# Designing an antibody against a VOC domain-containing protein

The binder covers a tyrosine-rich patch of this VOC domain-containing protein, made up of β-strand residues and an adjoining loop. It is an antibody Fv with a heavy chain (HC) and a light chain (LC), each numbered sequentially. All structures and binding outcomes here are computer predictions, not measurements.

Target: MHQHGKINYVEFPARDLIATKSFFSEAFGWTFTDYGPDYTAFSDEGLDGGFYRADMHSEPSKGAALIVFYSESLEQTEINVRQTGGKIVQAIFDFPGGRRFHFVEPSGNEFAVWSDK

Starting design: VH: QVQLVQSGGGVVQPRRSLRLSCAASGFTFSDNGMHWVRQAPGKGLEWVAVISFDGSKKYYADSVKGRFTVSRDNSKNTLYLQMNSLRAEDTSVYYCARAPPFPGRYYPFGPGPGTWGQGTLVTVSS VL: QPVLTQPPSASGSPGQRVTISCSGSSSSYANTPVNWYQQLPGTAPKLLIYSNNKRPSGVPDRFSGSKSGTSASLAISGLQSEDEAVYYCAAFDSSGNSPLVFGGGTKLTVL

Predicted complex (target, then binder):
């Protein structure tokens, strides 16, 4: 359901849509709806969004928004990310609110996962 | 409030040409992919063509490739279908349609026909 | 020859629930969206369901869509006499030259 003034949709580039879909499906259980060979959408994963075929990537150090997932089992999520084709770019570190790691998925987009456990 | 008003239909002889127009209002036309769909008398729906929001990508049904051209003028909020080398089997009501609301701009066609025009009849007969 | 198969007709009595099926012949339809359209006699088609199960504003919740694999279904609960129409499914064909294909249509008769 859309709510006025709330964040509603995100889009990311992906140079390899097949690999990106496989990664999020295997590591996070996401499901996708394909709109042709160059676009796929996800929903009900905290926010609706899409990946579009393009030879670029989301890099927070260059100003892209960082999307942060929540995990109740941070070490297990890190293992799942490694095993499904993600690369850890910042290992688990502490901050006052909890713990976090950063990864890059097969198309090069950077994400993070945090936990209060 | 979304409106698609169609014009340009009529009776035409085989091998002649006709151009259909679809005038859009009540939405930001340049953000929307647009479709043409036809229906022969007493028959089902047949998809004809789609054009991306910026006009850069177009696809056609095999039955019309090489004969029909879809185009748009975003400054006039108007969609066109140029129909050349018309045949008797092109006789149909032609509908233009825009996709339902879809926030993803990088899929330039949208999720298929949503709001439809009223239809315009093209009759190809000798 | 249509790639999406619908029964040519269906019927039900007022107040009943009716379902209309739509079967894709190719495994490529398993992950593509399906739309449903209602066409009342003499009118343009109207979108009922898009992206498998989403209702546009103004469509009553007694219309619902579902999809499992290459098969999709439109359900109409609380059937009313004004639901008498032809119903079409449509799907993307991401593996072919045509990005959108319609089924042959199902004529629903309200008894």
């Amino acid at each position: 359901m859309h709510q006025h003034g709330k964040i509603n949709y995100v889009e990311f580039p992906a140079r390899d849509l097949i690999a990106t879909k496989s990664f999020f499906s295997e590591a996070f259980g996401w499901t996708f709806t394909d709109y042709g060979p160059d676009y796929t959408a996800f929903s009900d994963e905290g926010l609706d969004g899409g990946f579009y075929r393009a030879d670029m990537h989301s890099e927070p150090s260059k100003g892209a928004a960082l999307i942060v997932f929540y995990s109740e089992s941070l070490e297990q999520t890190e293992i799942n990310v490694r095993q499904t084709g993600g690369k850890i770019v910042q290992a688990i570190f502490d901050f006052p609110g909890g713990r976090r790691f950063h990864f890059v998925e097969p198309s090069g987009n950077e994400f993070a996962v945090w936990s209060d456990k | 409030q979304v409106q698609l008003v169609q014009s340009g239909g009529g009776v035409v002889q085989p091998r002649r040409s006709l151009r259909l127009s679809c005038a859009a209002s009540g939405f930001t036309f340049s953000d929307n992919g647009m479709h043409w769909v036809r229906q022969a008398p007493g028959k089902g729906l047949e998809w004809v063509a789609v054009i991306s929001f910026d006009g850069s990508k177009k696809y056609y049904a095999d039955s019309v490739k090489g004969r029909f051209t879809v185009s748009r003028d975003n400054s006039k909020n108007t969609l066109y279908l140029q129909m050349n080398s018309l045949r008797a089997e092109d006789t149909s009501v032609y509908y233009c349609a825009r996709a339902p609301p879809f926030p993803g701009r990088y899929y330039p066609f949208g999720p298929g026909p949503g709001t439809w025009g009223q239809g315009t009849l093209v009759t190809v007969s000798s | 020859q249509p790639v999406l198969t619908q029964p040519p007709s269906a019927s039900g009595s007022p107040g009943q629930r009716v379902t209309i099926s739509c079967s894709g012949s190719s495994s490529s339809y398993a992950n593509t969206p399906v739309n449903w359209y209602q066409q009342l006699p003499g009118t343009a088609p109207k979108l009922l369901i898009y992206s498998n199960n989403k209702r546009p504003s103004g469509v009553p919740d007694r219309f619902s869509g579902s999809k499992s694999g290459t098969s999709a279904s439109l359900a109409i609960s609380g059937l009313q006499s004004e639901d008498e129409a032809v119903y079409y499914c449509a799907a993307f064909d991401s593996s072919g030259n045509s990005p959108l294909v319609f089924g042959g249509g199902t004529k629903l008769t309200v008894l």

On the target, Y9, E11, T33, D34, Y35, Y39 and Y52 lie in strands, while F32, G36 and P37 lie in loops. Each round mutates the template, the best design so far, and is judged against it.

## Round 1

HC R105P in CDR-H3 comes with LC N31Q in CDR-L1. The old residues hydrogen-bond through their backbones to target E11 and D34, respectively. With these mutations, contact with the target is predicted to weaken.

No reliable pose emerges. Proline lacks a backbone NH and may forfeit the E11 bond, though either mutation could be responsible.

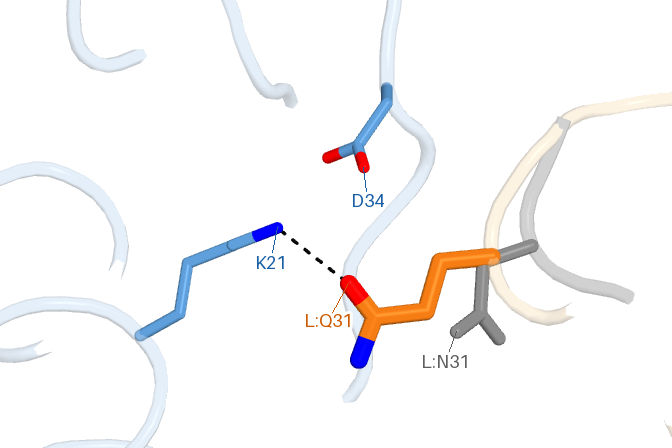
LC N31Q near target K21 and D34, with the old side chain gray, the new one orange and target residues blue. These views use one predicted model apiece and draw its polar contacts as dashes; the description keeps to bonds found in a majority of the models.

## Round 2

HC G104F, Y107F and P111R all alter CDR-H3. G104 grazes target Y9, E11 and Y39, Y107 rests against target Y35 and Y39, and P111 skims Y35. In silico, the trio should lower affinity.

The binding geometry is uncertain. A ring replacing glycine could crowd the interface, but the three effects cannot be separated.

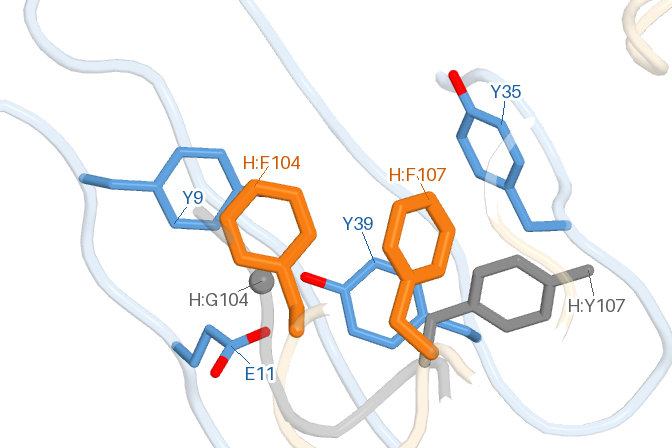
HC Y107F and G104F with target Y9, E11, Y35 and Y39.

## Round 3

HC R105Y, Y106H and Y107K rewrite three consecutive residues. R105 and Y106 make backbone hydrogen bonds to target E11. Y106 also lies against target E11, Y39 and Y52, and Y107 against Y35 and Y39. This variant yields a predicted affinity gain and becomes the template.

Both backbone bonds survive. HC H106 adds another hydrogen bond to E11 while still meeting Y39 and Y52, and HC K107 keeps both tyrosine contacts. The pose shifts: HC P108, HC F109 and LC S94 gain contacts, while HC F102 loses its packing and LC N31 its bond. Histidine's ability to donate a hydrogen bond to a carboxylate may help, although it is not tested alone.

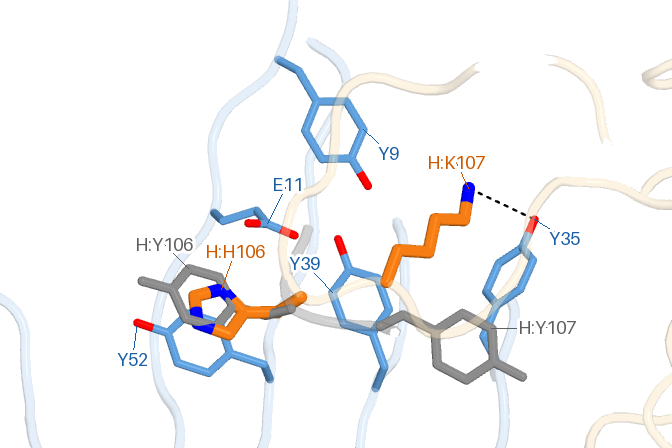
HC Y106H and Y107K with target Y9, E11, Y35, Y39 and Y52.

## Round 4

HC G104K is paired with LC K54W in CDR-L2. The glycine sits close to target Y9, E11 and Y39, and the old lysine just brushes target M1. The sequence containing both is predicted to bind far more loosely.

The model finds no dependable pose, leaving the cause open.

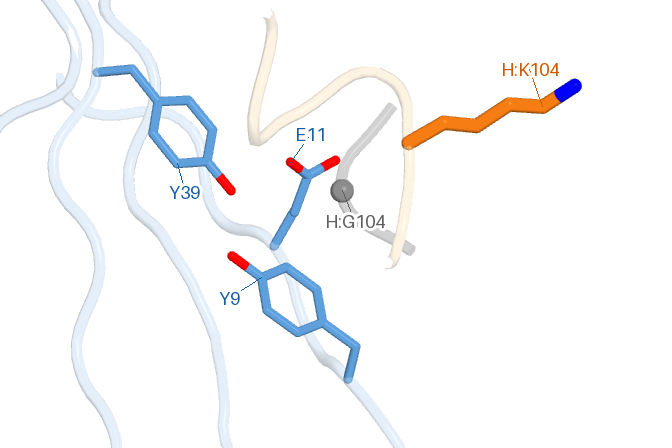
HC G104K, overlaid on the template's pose, with target Y9, E11 and Y39.

## Round 5

HC G104K now appears alone, replacing the glycine beside target Y9, E11 and Y39. With it installed, the antibody is expected to be a much inferior binder.

Again the pose is unresolved, so this lysine suffices for a large loss. Despite the nearby acidic E11, the site may need glycine's small size or backbone freedom.

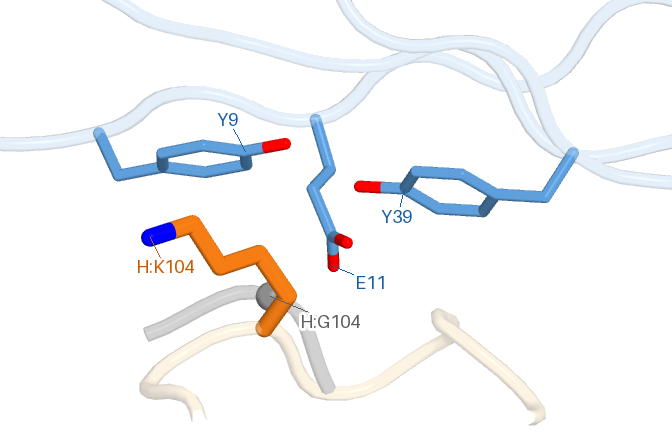
HC G104K with target Y9, E11 and Y39.

## Round 6

HC K107F is combined with LC S94A in CDR-L3. K107 lies against target Y35 and Y39, and S94 against target D34. The pair is predicted to improve target engagement, and both enter the template.

HC F107 meets the same tyrosines, while LC A94 only grazes target D34, G36 and P37. The pose shifts again, restoring HC F102's packing and LC N31's backbone bond at the expense of the HC P108 and F109 contacts. An aromatic ring plausibly fits the tyrosines better than lysine, though the alanine may contribute.

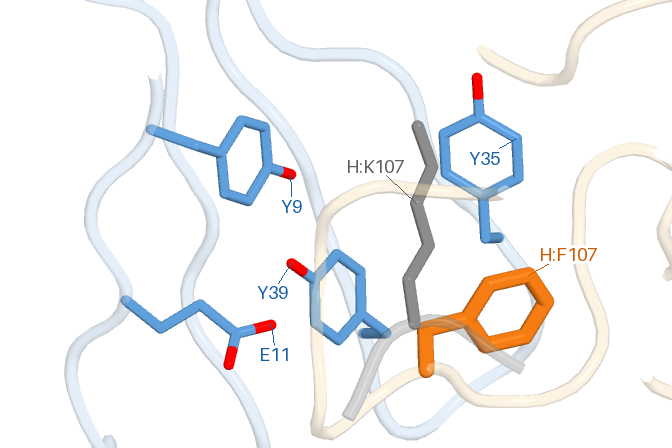
HC K107F with target Y9, E11, Y35 and Y39.

## Round 7

LC T32S changes a CDR-L1 residue that skims target D34, and LC S98M a CDR-L3 residue with no lasting contact. When both are applied, modelled contact with the target should strengthen, so both are carried forward.

LC M98 reaches target P37, S32 still skims D34, and N31 gains packing against D34. A hydrogen bond from HC Y59 to target D38 disappears. Methionine covering the nonpolar proline ring is a likely, though unisolated, benefit.

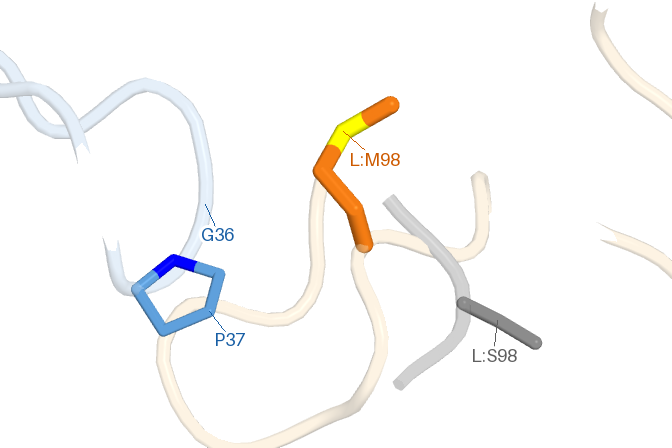
LC S98M with target G36 and P37.

## Round 8

HC G104R puts a long, charged side chain where glycine lightly touches target Y9, E11 and Y39. In silico, it should lower affinity sharply.

The arginine hydrogen-bonds to Y9 and lies against target Y9, Y35 and Y39. However, HC F102 loses Y39, and LC N31 loses its packing against target D34. The new contacts apparently cost more than they add.

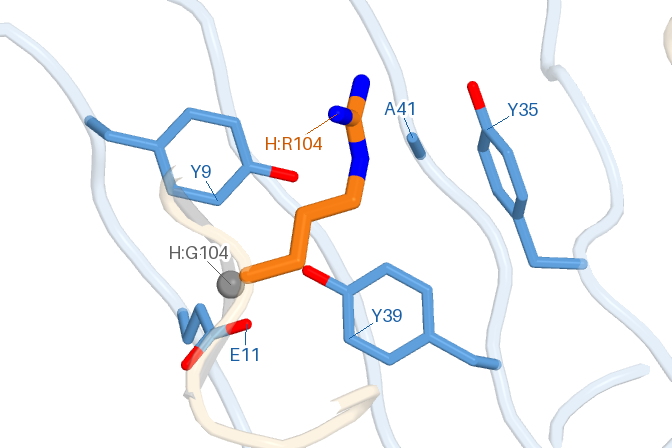
HC G104R with target Y9, E11, Y35, Y39 and A41.

## Round 9

LC D93N removes a charge from a CDR-L3 residue at the fringe of target G36 and P37. Predicted affinity is about the same, and the template keeps aspartate.

Asparagine makes the same faint contacts, suggesting that this charge matters little.

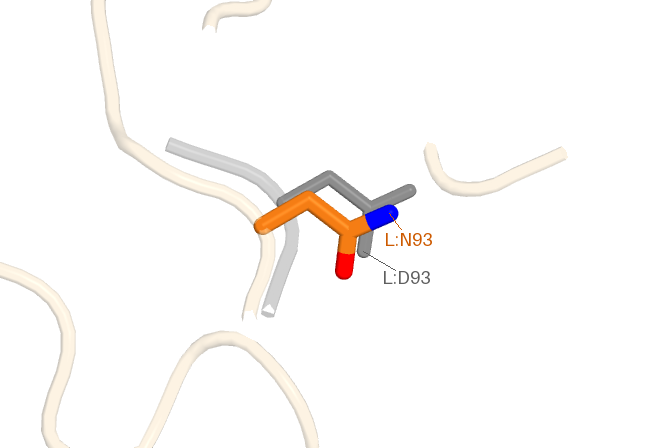
LC D93N, with no target residue close enough to be drawn.

## Round 10

HC G104P replaces the glycine near target Y9, E11 and Y39, while LC G96Y replaces a CDR-L3 glycine that grazes target P37. The resulting sequence is expected to bind more loosely.

HC P104 nestles against Y9 and Y39, but HC F102 again loses Y39. LC Y96 gains no real contact. Proline may crowd or constrain CDR-H3, though the tyrosine could share the blame.

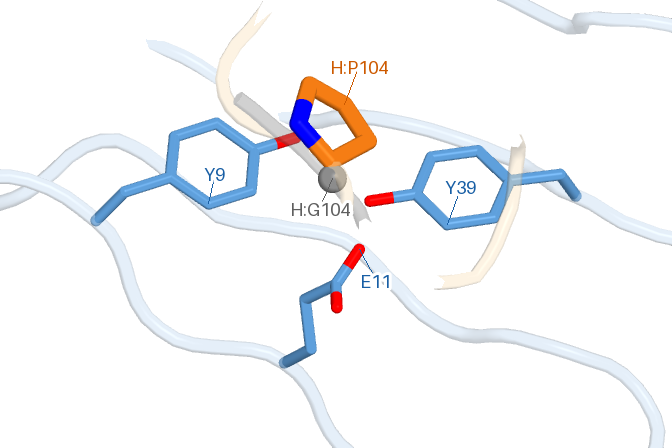
HC G104P with target Y9, E11 and Y39.

## Round 11

LC P99S changes a CDR-L3 residue that makes no stable contact with the target. With it installed, the antibody is predicted to be a superior binder, and it becomes the template.

Serine makes no stable contact either, so contacts do not explain the gain. Removing proline might relax the loop around LC M98.

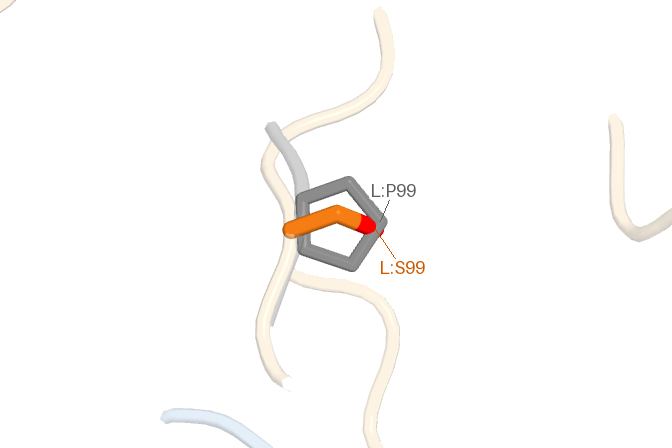
LC P99S, with no target residue near enough to be shown.

## Round 12

LC S32L and M98Y replace a residue skimming target D34 and one covering target P37. Their computed effect on target engagement is a large reduction.

LC L32 grazes target T33 and D34, Y98 covers target G36 and P37, and S51 gains a hydrogen bond to target Y35. These contacts do not account for the loss, and either bulkier residue might strain its loop.

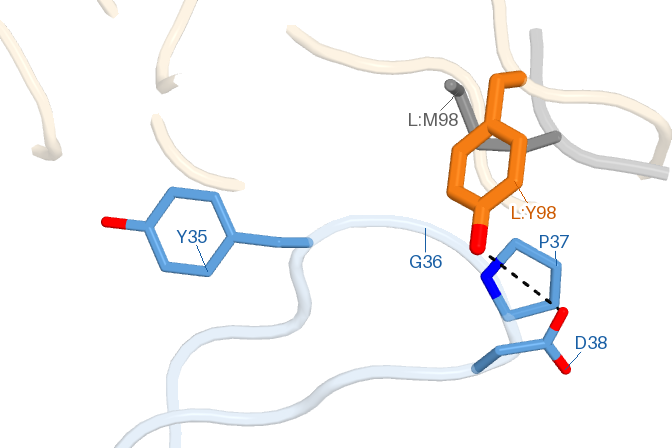
LC M98Y with target Y35, G36, P37 and D38.

## Round 13

HC G104T places a short, branched side chain beside target Y9, E11 and Y39, which glycine only brushes. When it is applied, predicted contact with the target should weaken greatly.

Threonine hydrogen-bonds to E11 and meets Y39, but HC Y105 and H106 lose their hydrogen bonds to E11. Even a modest side chain seems to disrupt the loop's arrangement.

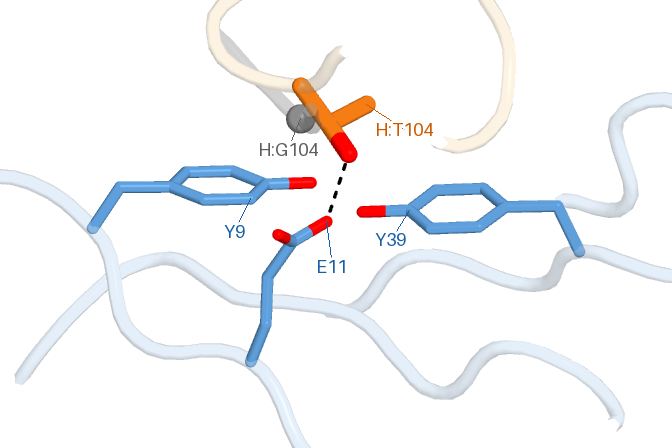
HC G104T with target Y9, E11 and Y39.

## Round 14

HC F107R and P111S come with LC F92L in CDR-L3. F107 rests against target Y35 and Y39, P111 skims Y35, and F92 presses against Y35. In silico, the combination should lower affinity substantially.

HC R107 has no lasting contact, while HC S111 and LC L92 keep their predecessors' contacts. HC F102 loses Y35 and HC H106 loses a hydrogen bond to target E11, although LC M98 gains target G36. Removing two aromatic rings from around Y35 probably hurts, but no single mutation can be blamed.

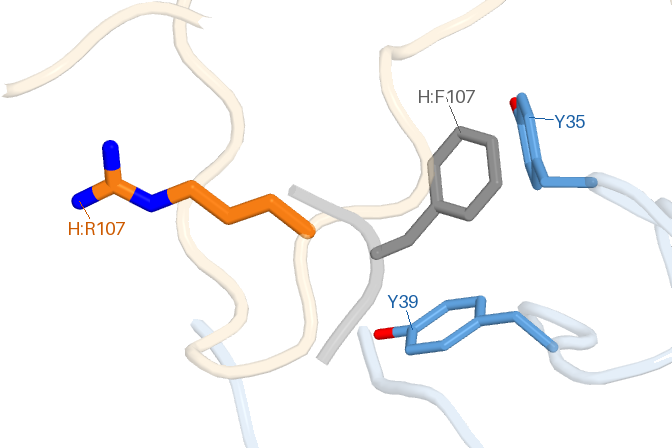
HC F107R with target Y35 and Y39.

## Round 15

HC G104M is joined by LC N31H. The glycine borders target Y9, E11 and Y39, while the asparagine lies against target D34 and shares a backbone hydrogen bond with it. This variant gives a predicted affinity loss.

LC H31 preserves both interactions, and LC S51 gains a hydrogen bond to target Y35. HC M104 contacts Y9, Y35 and Y39, while HC F102 loses both of its tyrosines. Displacement by methionine is the likelier cause, echoing the arginine.

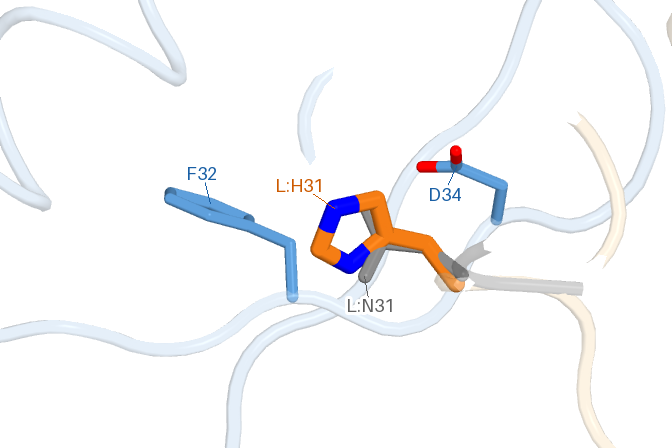
LC N31H with target F32 and D34.

## Round 16

HC F107L swaps the ring against target Y35 and Y39 for an aliphatic side chain. The sequence containing it is predicted to bind more loosely.

Leucine reaches both tyrosines, and HC P111 now settles against Y35. Hydrophobicity alone seems insufficient, and phenylalanine's broad, flat face probably fits better.

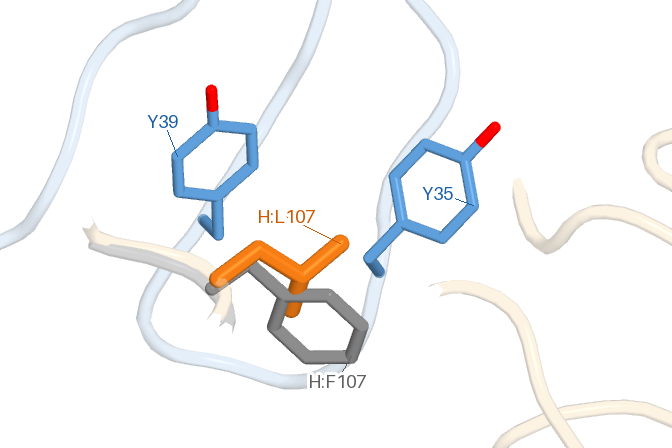
HC F107L with target Y35 and Y39.

## Round 17

HC F102N replaces the other CDR-H3 ring lying against target Y35 and Y39. With it installed, the antibody is expected to be a far inferior binder.

Asparagine merely grazes target Y9. HC H106 also loses Y39, and LC M98 loses target P37, suggesting that the phenylalanine helps seat the wider interface.

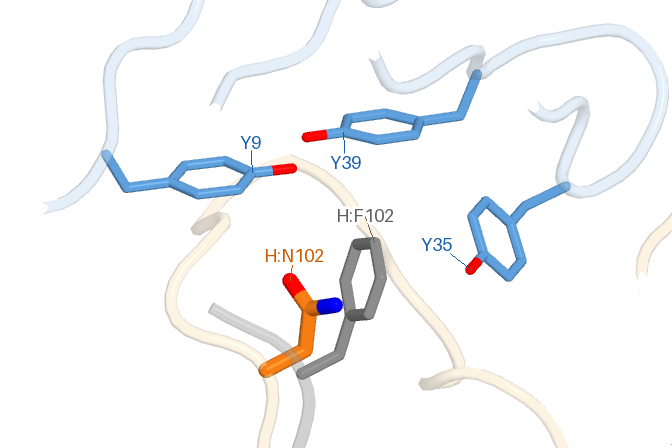
HC F102N with target Y9, Y35 and Y39.

## The final design

The best design is the template from round 11: VH: QVQLVQSGGGVVQPRRSLRLSCAASGFTFSDNGMHWVRQAPGKGLEWVAVISFDGSKKYYADSVKGRFTVSRDNSKNTLYLQMNSLRAEDTSVYYCARAPPFPGYHFPFGPGPGTWGQGTLVTVSS VL: QPVLTQPPSASGSPGQRVTISCSGSSSSYANSPVNWYQQLPGTAPKLLIYSNNKRPSGVPDRFSGSKSGTSASLAISGLQSEDEAVYYCAAFDASGNMSLVFGGGTKLTVL

It carries HC R105Y, Y106H and Y107F, plus LC T32S, S94A, S98M and P99S. Its interface is modelled with confidence, and its predicted binding is far better than the starting design's.

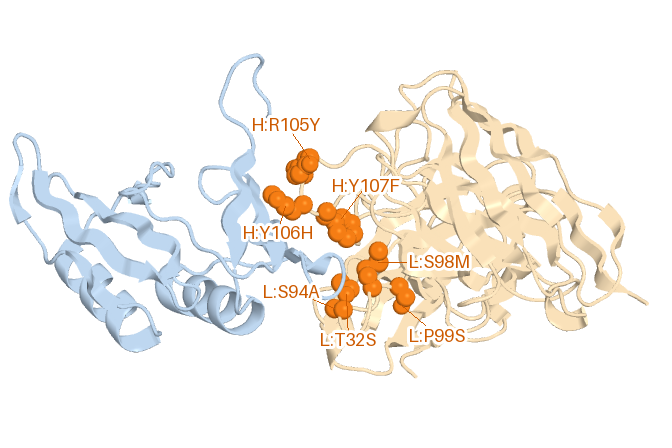
The whole final complex, with the target pale blue, the binder pale orange and side chains that differ from the start as orange spheres.

## What this target wants

The predictions favor aromatic rings against target Y35 and Y39. HC F102 and F107 contact both, with single mutations supporting each, while LC F92 and P33 also cover Y35 and HC P103 meets target Y9.

They also favor hydrogen bonds to target E11 from the backbones of HC Y105 and H106, with the histidine adding another and resting against target Y39 and Y52. On the light chain, the preferred design keeps N31's backbone bond to target D34, a small A94 against target G36 and a flexible, nonpolar M98 over target P37. Serine is favored over proline at LC 99, for unclear reasons.

Above all, the predictions favor glycine at HC 104: every variant replacing it fares worse, even those making new contacts. They also argue against giving up the rings at HC 102 and 107, and against adding bulk at LC 32 and 98 together.